Mutations in a minibinder designed against a DUF2325 domain

The starting design is a helical minibinder of 89 residues that rests its second and fourth helices against a DUF2325 domain-containing protein from Geovibrionaceae. All structures and binding outcomes described here come from computation, not experiment.

Target sequence: MKVSVVGGLSRMEKEYKNSFKDIGCKAKVFNTLNSSFEKSVKCSNCVVLLTTCSSHNMANKAKNICKKNDIPLIVVDKNSPQSVTGAIKNFFNCEDCAKAHECLVTRN

Starting binder sequence: MSEEEALERVKRFLRREARRQFPPEAAERLFRALSRVVESKVERLLSRGFSPEEAERFIFRNLRRLVEEAKKKQQSPLSFFFQVVRAFN

The predicted pose of the binder on its target:
Amino acid sequence: MKVSVVGGLSRMEKEYKNSFKDIGCKAKVFNTLNSSFEKSVKCSNCVVLLTTCSSHNMANKAKNICKKNDIPLIVVDKNSPQSVTGAIKNFFNCEDCAKAHECLVTRN
Amino acid sequence: MSEEEALERVKRFLRREARRQFPPEAAERLFRALSRVVESKVERLLSRGFSPEEAERFIFRNLRRLVEEAKKKQQSPLSFFFQVVRAFN
Repeated sequence: MKVSVVGGLSRMEKEYKNSFKDIGCKAKVFNTLNSSFEKSVKCSNCVVLLTTCSSHNMANKAKNICKKNDIPLIVVDKNSPQSVTGAIKNFFNCEDCAKAHECLVTRN
Repeated sequence: MSEEEALERVKRFLRREARRQFPPEAAERLFRALSRVVESKVERLLSRGFSPEEAERFIFRNLRRLVEEAKKKQQSPLSFFFQVVRAFN
């Protein structure tokens, strides 16, 4: 599964990639807009947007590409690799819904 | 049948099965993500010379198998997503 991480800290790129590898994902991390950004995001199965580590321009571009292409966009306000990979599990398994008692309680 | 008809039938099956196995929000998120995976696979099959009917049959056969495996193993929505992506790469 291909994941694009938008706005991650450059010094943490390897840690993000390793955390995603551990859950069976191939991650690409984008800290700046470059010529491969739009193509890579379009080819992703899922996009994670780190709002505390991305410019408004990067965030808006990622949001627009995902909206046009029906790519899941997961917005995360925490920067740890565990929070980023946990956000994907939360999004698909609906762990927040389980806490609201309107969904199944166990999804792990 | 047309490409659009084949795709619509496959998506309808996928949405129905996701809703049967998973909570409504999880099923909807999963359906949206997998629709894109299925669309891409149909396009690749057609580019290789498959008819829309042949592409539909290929996708249905694989989806039925993956759905049954998901039921037996009580897979999470994320695990099911991984399995479909792997099967259609």

On binder helix 2, E25 lies against target C94 and C97, R29 hydrogen-bonds to the backbone of target F91, and A33 meets target P72 and F92. Binder R36 hydrogen-bonds to the target backbone at K42 and N69. On helix 4, P77, L78 and F81 gather around target F92, while F82 touches target M1 and C25, and V85 touches target N45. Each mutant is built from and compared with the best design so far, called the template.

The A26->Q mutation is predicted to be detrimental. Binder A26, on helix 2, only grazes target F92 and C94, and the mutant cannot be placed reliably on the target. There may be too little room here for a longer, polar side chain. Alanine is kept.

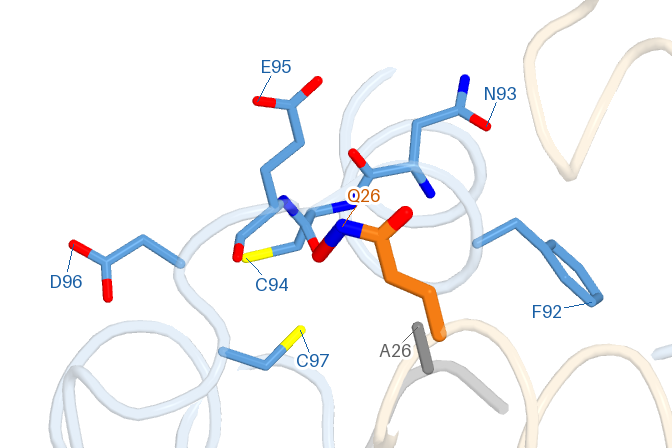
Binder A26->Q near target F92, N93 and C94, with the old side chain in gray, the new one in orange and target residues in blue. These views use one predicted model apiece and draw its polar contacts as dashes; a bond that most other predictions lack is treated as absent in the text.

With A33->L, the design is expected to bind far more loosely than the template. The methyl group of binder A33 sits directly against target P72 and F92, and the leucine version gives no dependable model of the complex. The extra bulk plausibly holds helix 2 away from this surface, and the mutation is discarded.

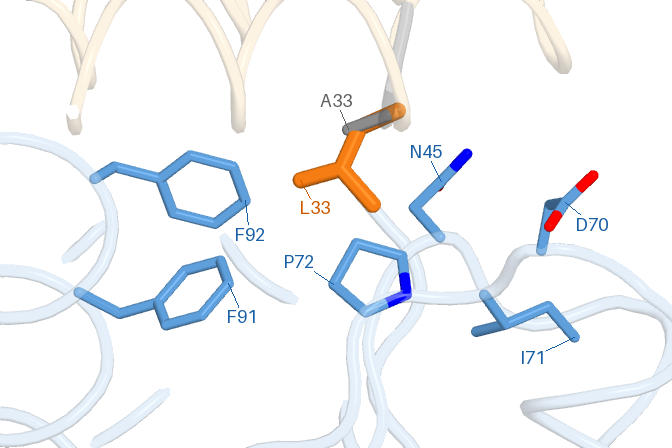
Binder A33->L, overlaid on the template's pose, with target P72, F91 and F92.

Checked in silico, the combination of A33->E, R36->Q and V85->L looks like a large downgrade. In the template, these positions meet target P72 and F92, the target backbone at K42 and N69, and target N45, respectively. The mutant's binding mode is uncertain. A charge beside nonpolar rings or the loss of arginine's reach could be responsible, but the effects cannot be separated. None of the mutations is retained.

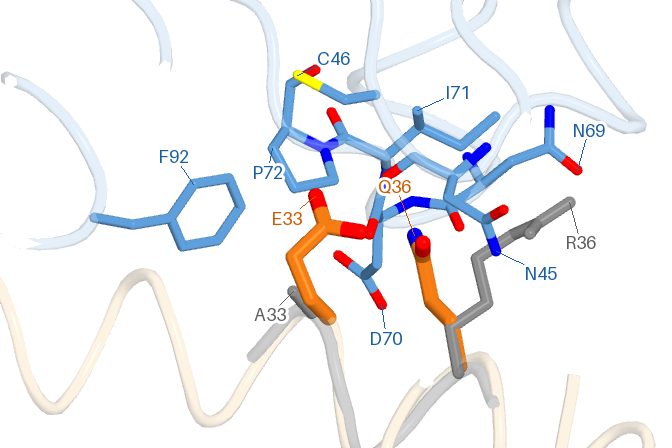
Binder R36->Q and A33->E, overlaid on the template's pose, with target N69, D70, I71, P72 and F92.

Given E25->D, predicted binding drops sharply. Binder E25 extends from helix 2 to target C94 and C97, whereas the mutant has no trustworthy placement. Aspartate keeps the charge but is one methylene shorter, which suggests that length matters here, or that helix 2 suffers from aspartate's lower helix propensity. Glutamate stays.

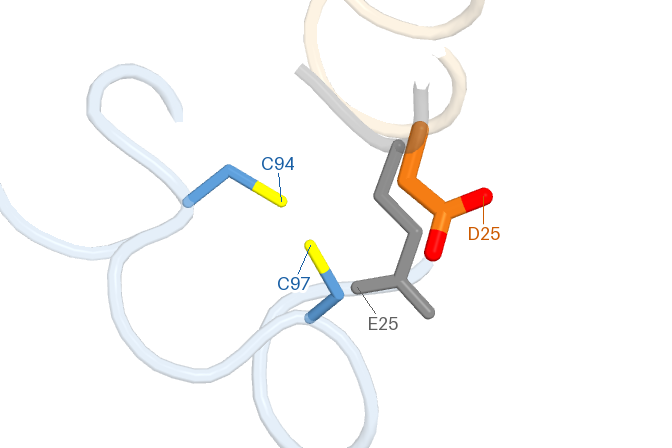
Binder E25->D beside target C94 and C97.

The computed verdict on N89->D is that it is beneficial. This is the binder's last residue, in a loop, and neither side chain keeps a lasting contact with the target. Elsewhere, binder E25 loses its contact with target C97. The contacts do not explain the gain. This mutant becomes the template.

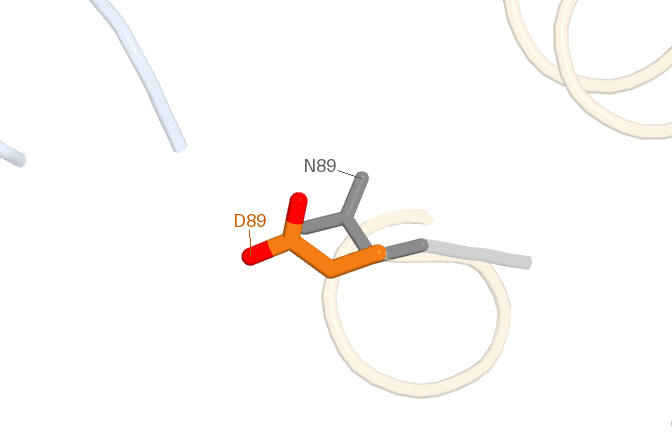
Binder N89->D, with no target residue near enough to be drawn.

The mutant carrying A26->M, A33->G and F81->M is modelled as a much looser binder than the template. Beforehand, binder A26 brushes target F92, N93 and C94, binder A33 rests on target F92, and binder F81 contacts target M1, N45 and F92. Afterward, no reliable complex emerges. All three mutations alter the surroundings of target F92, and glycine may also destabilize helix 2, but none can be singled out. The template is unchanged.

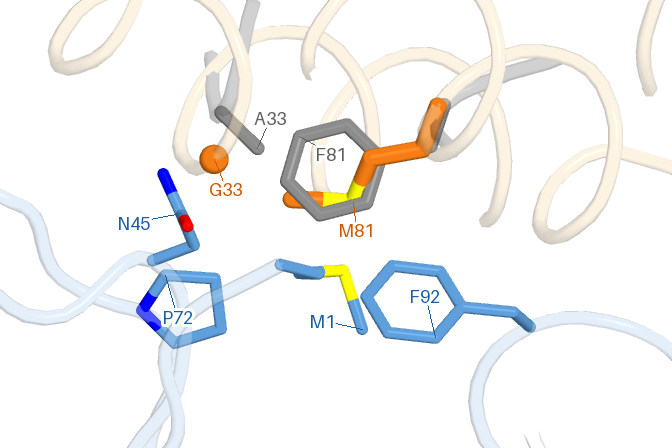
Binder F81->M and A33->G with target M1, N45, P72 and F92.

In silico, F82->K looks like an upgrade. On helix 4, the phenylalanine lies against target M1 and C25. Lysine keeps the M1 contact, gives up C25 and hydrogen-bonds to the backbone of target I23. Its hydrocarbon stem and amine tip seem suited to a site offering both a nonpolar side chain and a backbone carbonyl. Meanwhile, binder E25 regains target C97, and target M1 gains contact with binder L78 while losing binder V85. The mutation is carried forward.

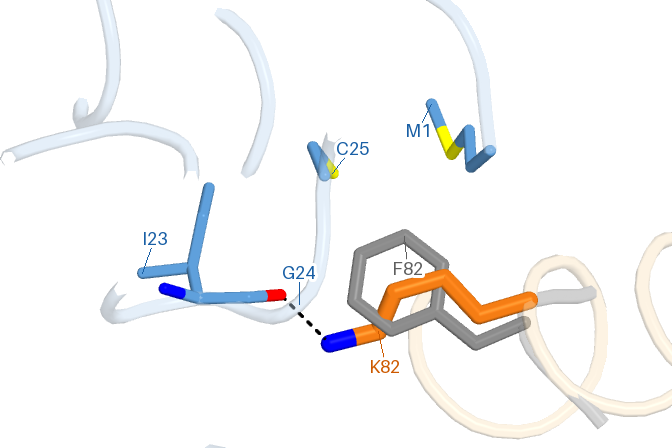
Binder F82->K with target M1, I23, G24 and C25.

Predicted binding rises with L78->F. On helix 4, the leucine nestles among target M1, I88, K89 and F92, and its backbone hydrogen-bonds to target N93. Phenylalanine preserves all of this and also reaches target I23, so the larger ring probably fills this mostly hydrophobic site more completely. Binder R36 also picks up a contact with target D70, and binder V85 returns to target M1. The mutant is adopted as the template.

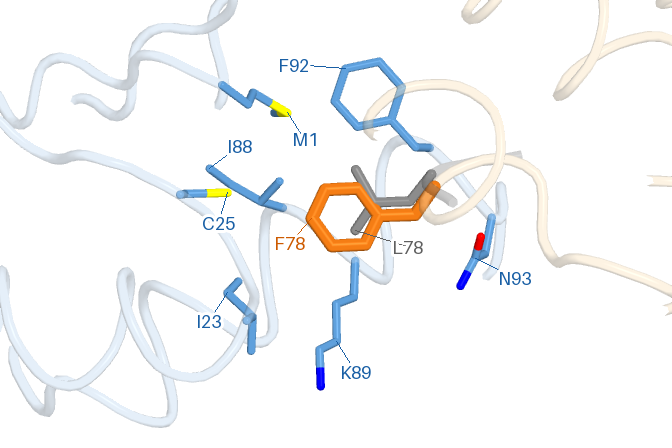
Binder L78->F among target M1, I23, I88, K89, F92 and N93.

The A18->I mutation is computed to be inconsequential. The position is on binder helix 1, and neither alanine nor isoleucine holds a contact with the target, so the added hydrophobic surface apparently has no partner there. It is not kept.

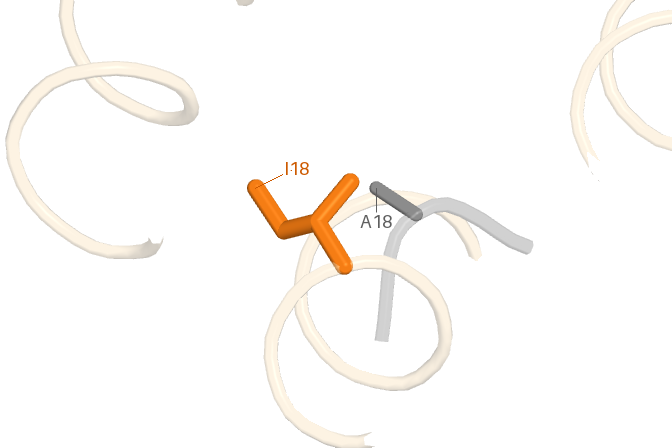
Binder A18->I, with no target residue in drawing range.

With A33->E, R36->W and S76->N together, the design is predicted to bind far less tightly than the template. Binder A33 originally contacts target P72 and F92, binder R36 hydrogen-bonds to the target backbone at K42, S44 and N69, and binder S76, in a loop, skims target N93. The mutant cannot be positioned with confidence. Tryptophan lacks arginine's spread of hydrogen-bond donors, and glutamate may fit poorly at position 33, though neither effect is isolated. The set is dropped.

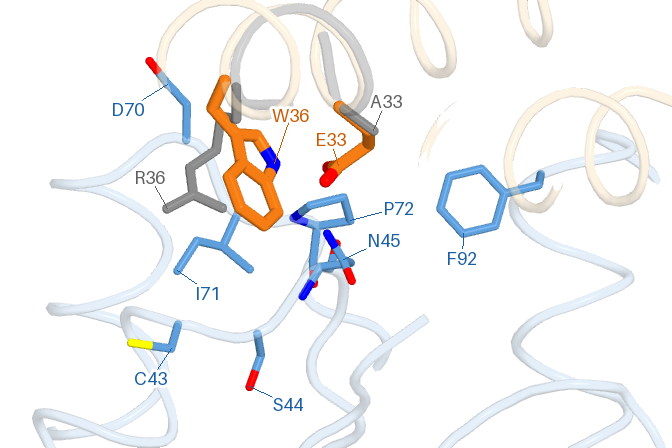
Binder R36->W and A33->E, overlaid on the template's pose, with target S44, D70, I71, P72 and F92.

Checked computationally, E3->R appears to make no real difference. It reverses a charge on binder helix 1, but neither residue engages the target consistently, which may be why the reversal is tolerated. The template retains E3.

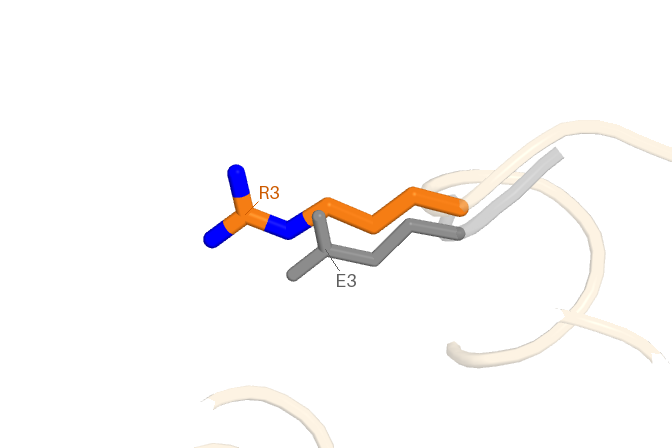
Binder E3->R, with no target residue close enough to show.

Given R44->Y, modelled binding stays level. Although binder position 44 belongs to helix 2, neither arginine nor tyrosine makes a persistent target contact, so this part of the helix seems to lie outside the interface. Arginine remains.

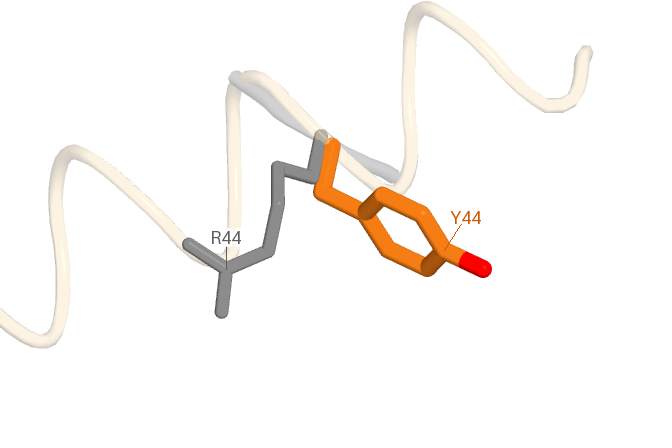
Binder R44->Y, with no target residue near enough to appear.

The predicted effect of Q75->E is negligible. This binder loop residue has no stable contact with the target as either an amide or a carboxylate, and the new charge appears to find no partner. The mutation is left out.

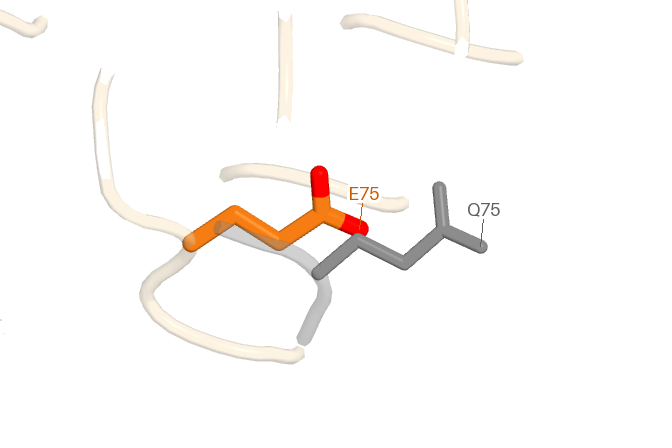
Binder Q75->E, with the target too distant to be drawn.

Combining A33->E, R36->M and V37->I gives a binder expected to be much weaker than the template. The alanine's contacts with target P72 and F92 and the arginine's bonds to the target backbone are again at stake, while binder V37, also on helix 2, has only a glancing contact with target N45. No convincing arrangement is found for the mutant. Methionine is long and flexible, but its side chain cannot donate hydrogen bonds. Because A33->E accompanies this R36 replacement, as it does the earlier ones, the cost of losing arginine alone is unknown. The template stands.

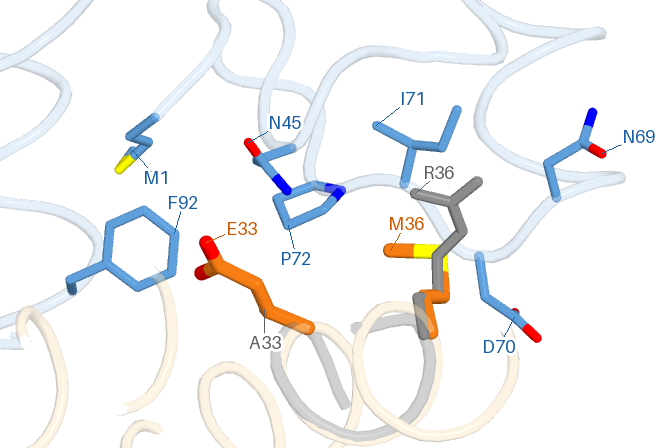
Binder R36->M and A33->E, overlaid on the template's pose, with target N45, N69, D70, P72 and F92.

In the calculations, K72->R, S76->K and F81->L together look like an improvement. Binder position 72, on helix 3, has no sustained target contact before or after. Where binder S76 hardly reaches target N93, lysine lies along it and forms a salt bridge with target E95. Binder L81 keeps the phenylalanine's contacts with target M1 and F92 but not N45, and binder A33 loses touch with target P72. The salt bridge is a plausible contributor, although no mutant tests it alone. All three mutations enter the template.

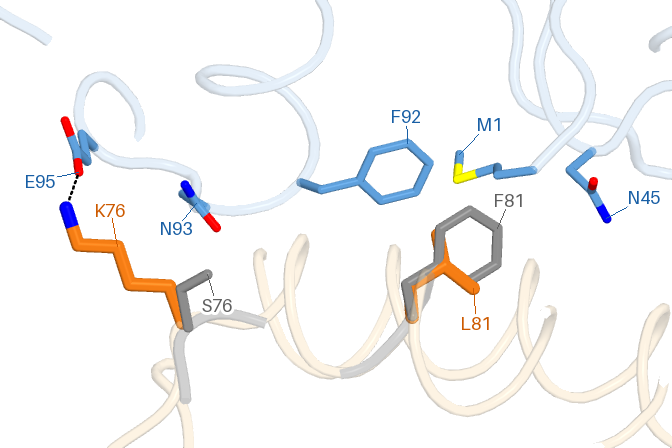
Binder F81->L and S76->K with target M1, N45, F92, N93 and E95.

Expected binding holds about steady with P23->L. The proline, in a binder loop, makes no regular target contact, and leucine just brushes target A98 and H101. So light a touch is presumably too little to matter, and proline is retained.

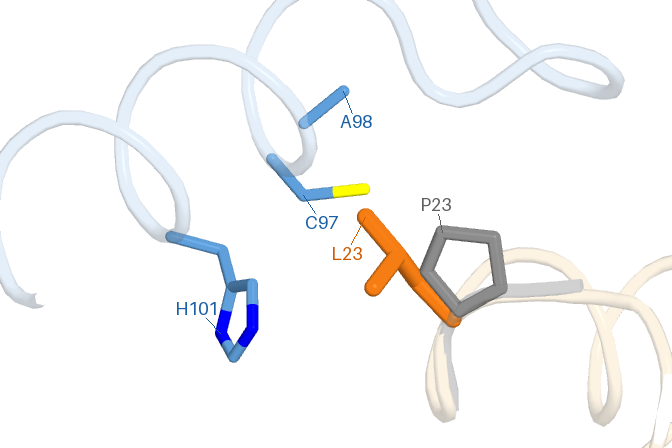
Binder P23->L near target C97, A98 and H101.

The best design overall carries K72->R, S76->K, L78->F, F81->L, F82->K and N89->D. It is predicted to bind far better than the starting design, and its interface is modelled with confidence.

Final binder sequence: MSEEEALERVKRFLRREARRQFPPEAAERLFRALSRVVESKVERLLSRGFSPEEAERFIFRNLRRLVEEAKRKQQKPFSFLKQVVRAFD

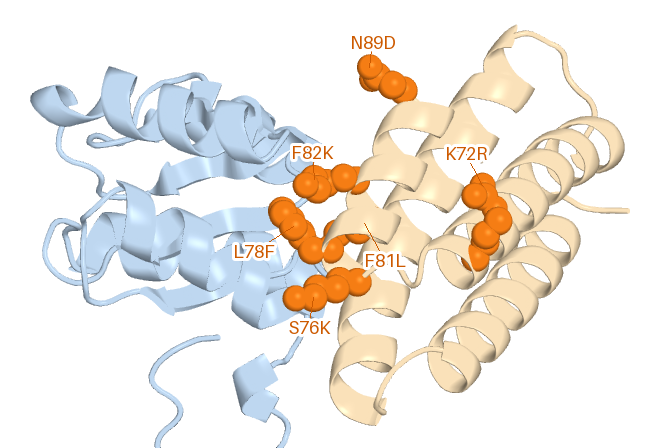
The whole final complex, with the target in pale blue, the binder in pale orange and side chains that differ from the start as orange spheres.

For this target, the predictions favor a hydrophobic center on binder helix 4, with P77, F78 and L81 around target F92, and V85 against target M1 and N45. Binder position 78 does better with an aromatic ring that reaches target I23 than with leucine. Long, positively charged side chains suit the margins: binder K82 bonds to the backbone of target I23, and binder K76 pairs with target E95, although K76 is supported only as part of a combination. Aspartate is favored at binder position 89 for reasons the contacts do not reveal.

On helix 2, the favored design keeps a small alanine at position 33 against target F92. Around it, binder R29 and R36 hydrogen-bond to the target backbone, and binder R32 forms a salt bridge with target D70 in the final model. The predictions argue against enlarging binder A26 or A33, against replacing A33 and R36 together, and against shortening E25, even though that residue is not among the final contacts. Single mutations at binder positions 3, 18, 23, 44 and 75, which have little or no contact with the target, bring no predicted gain.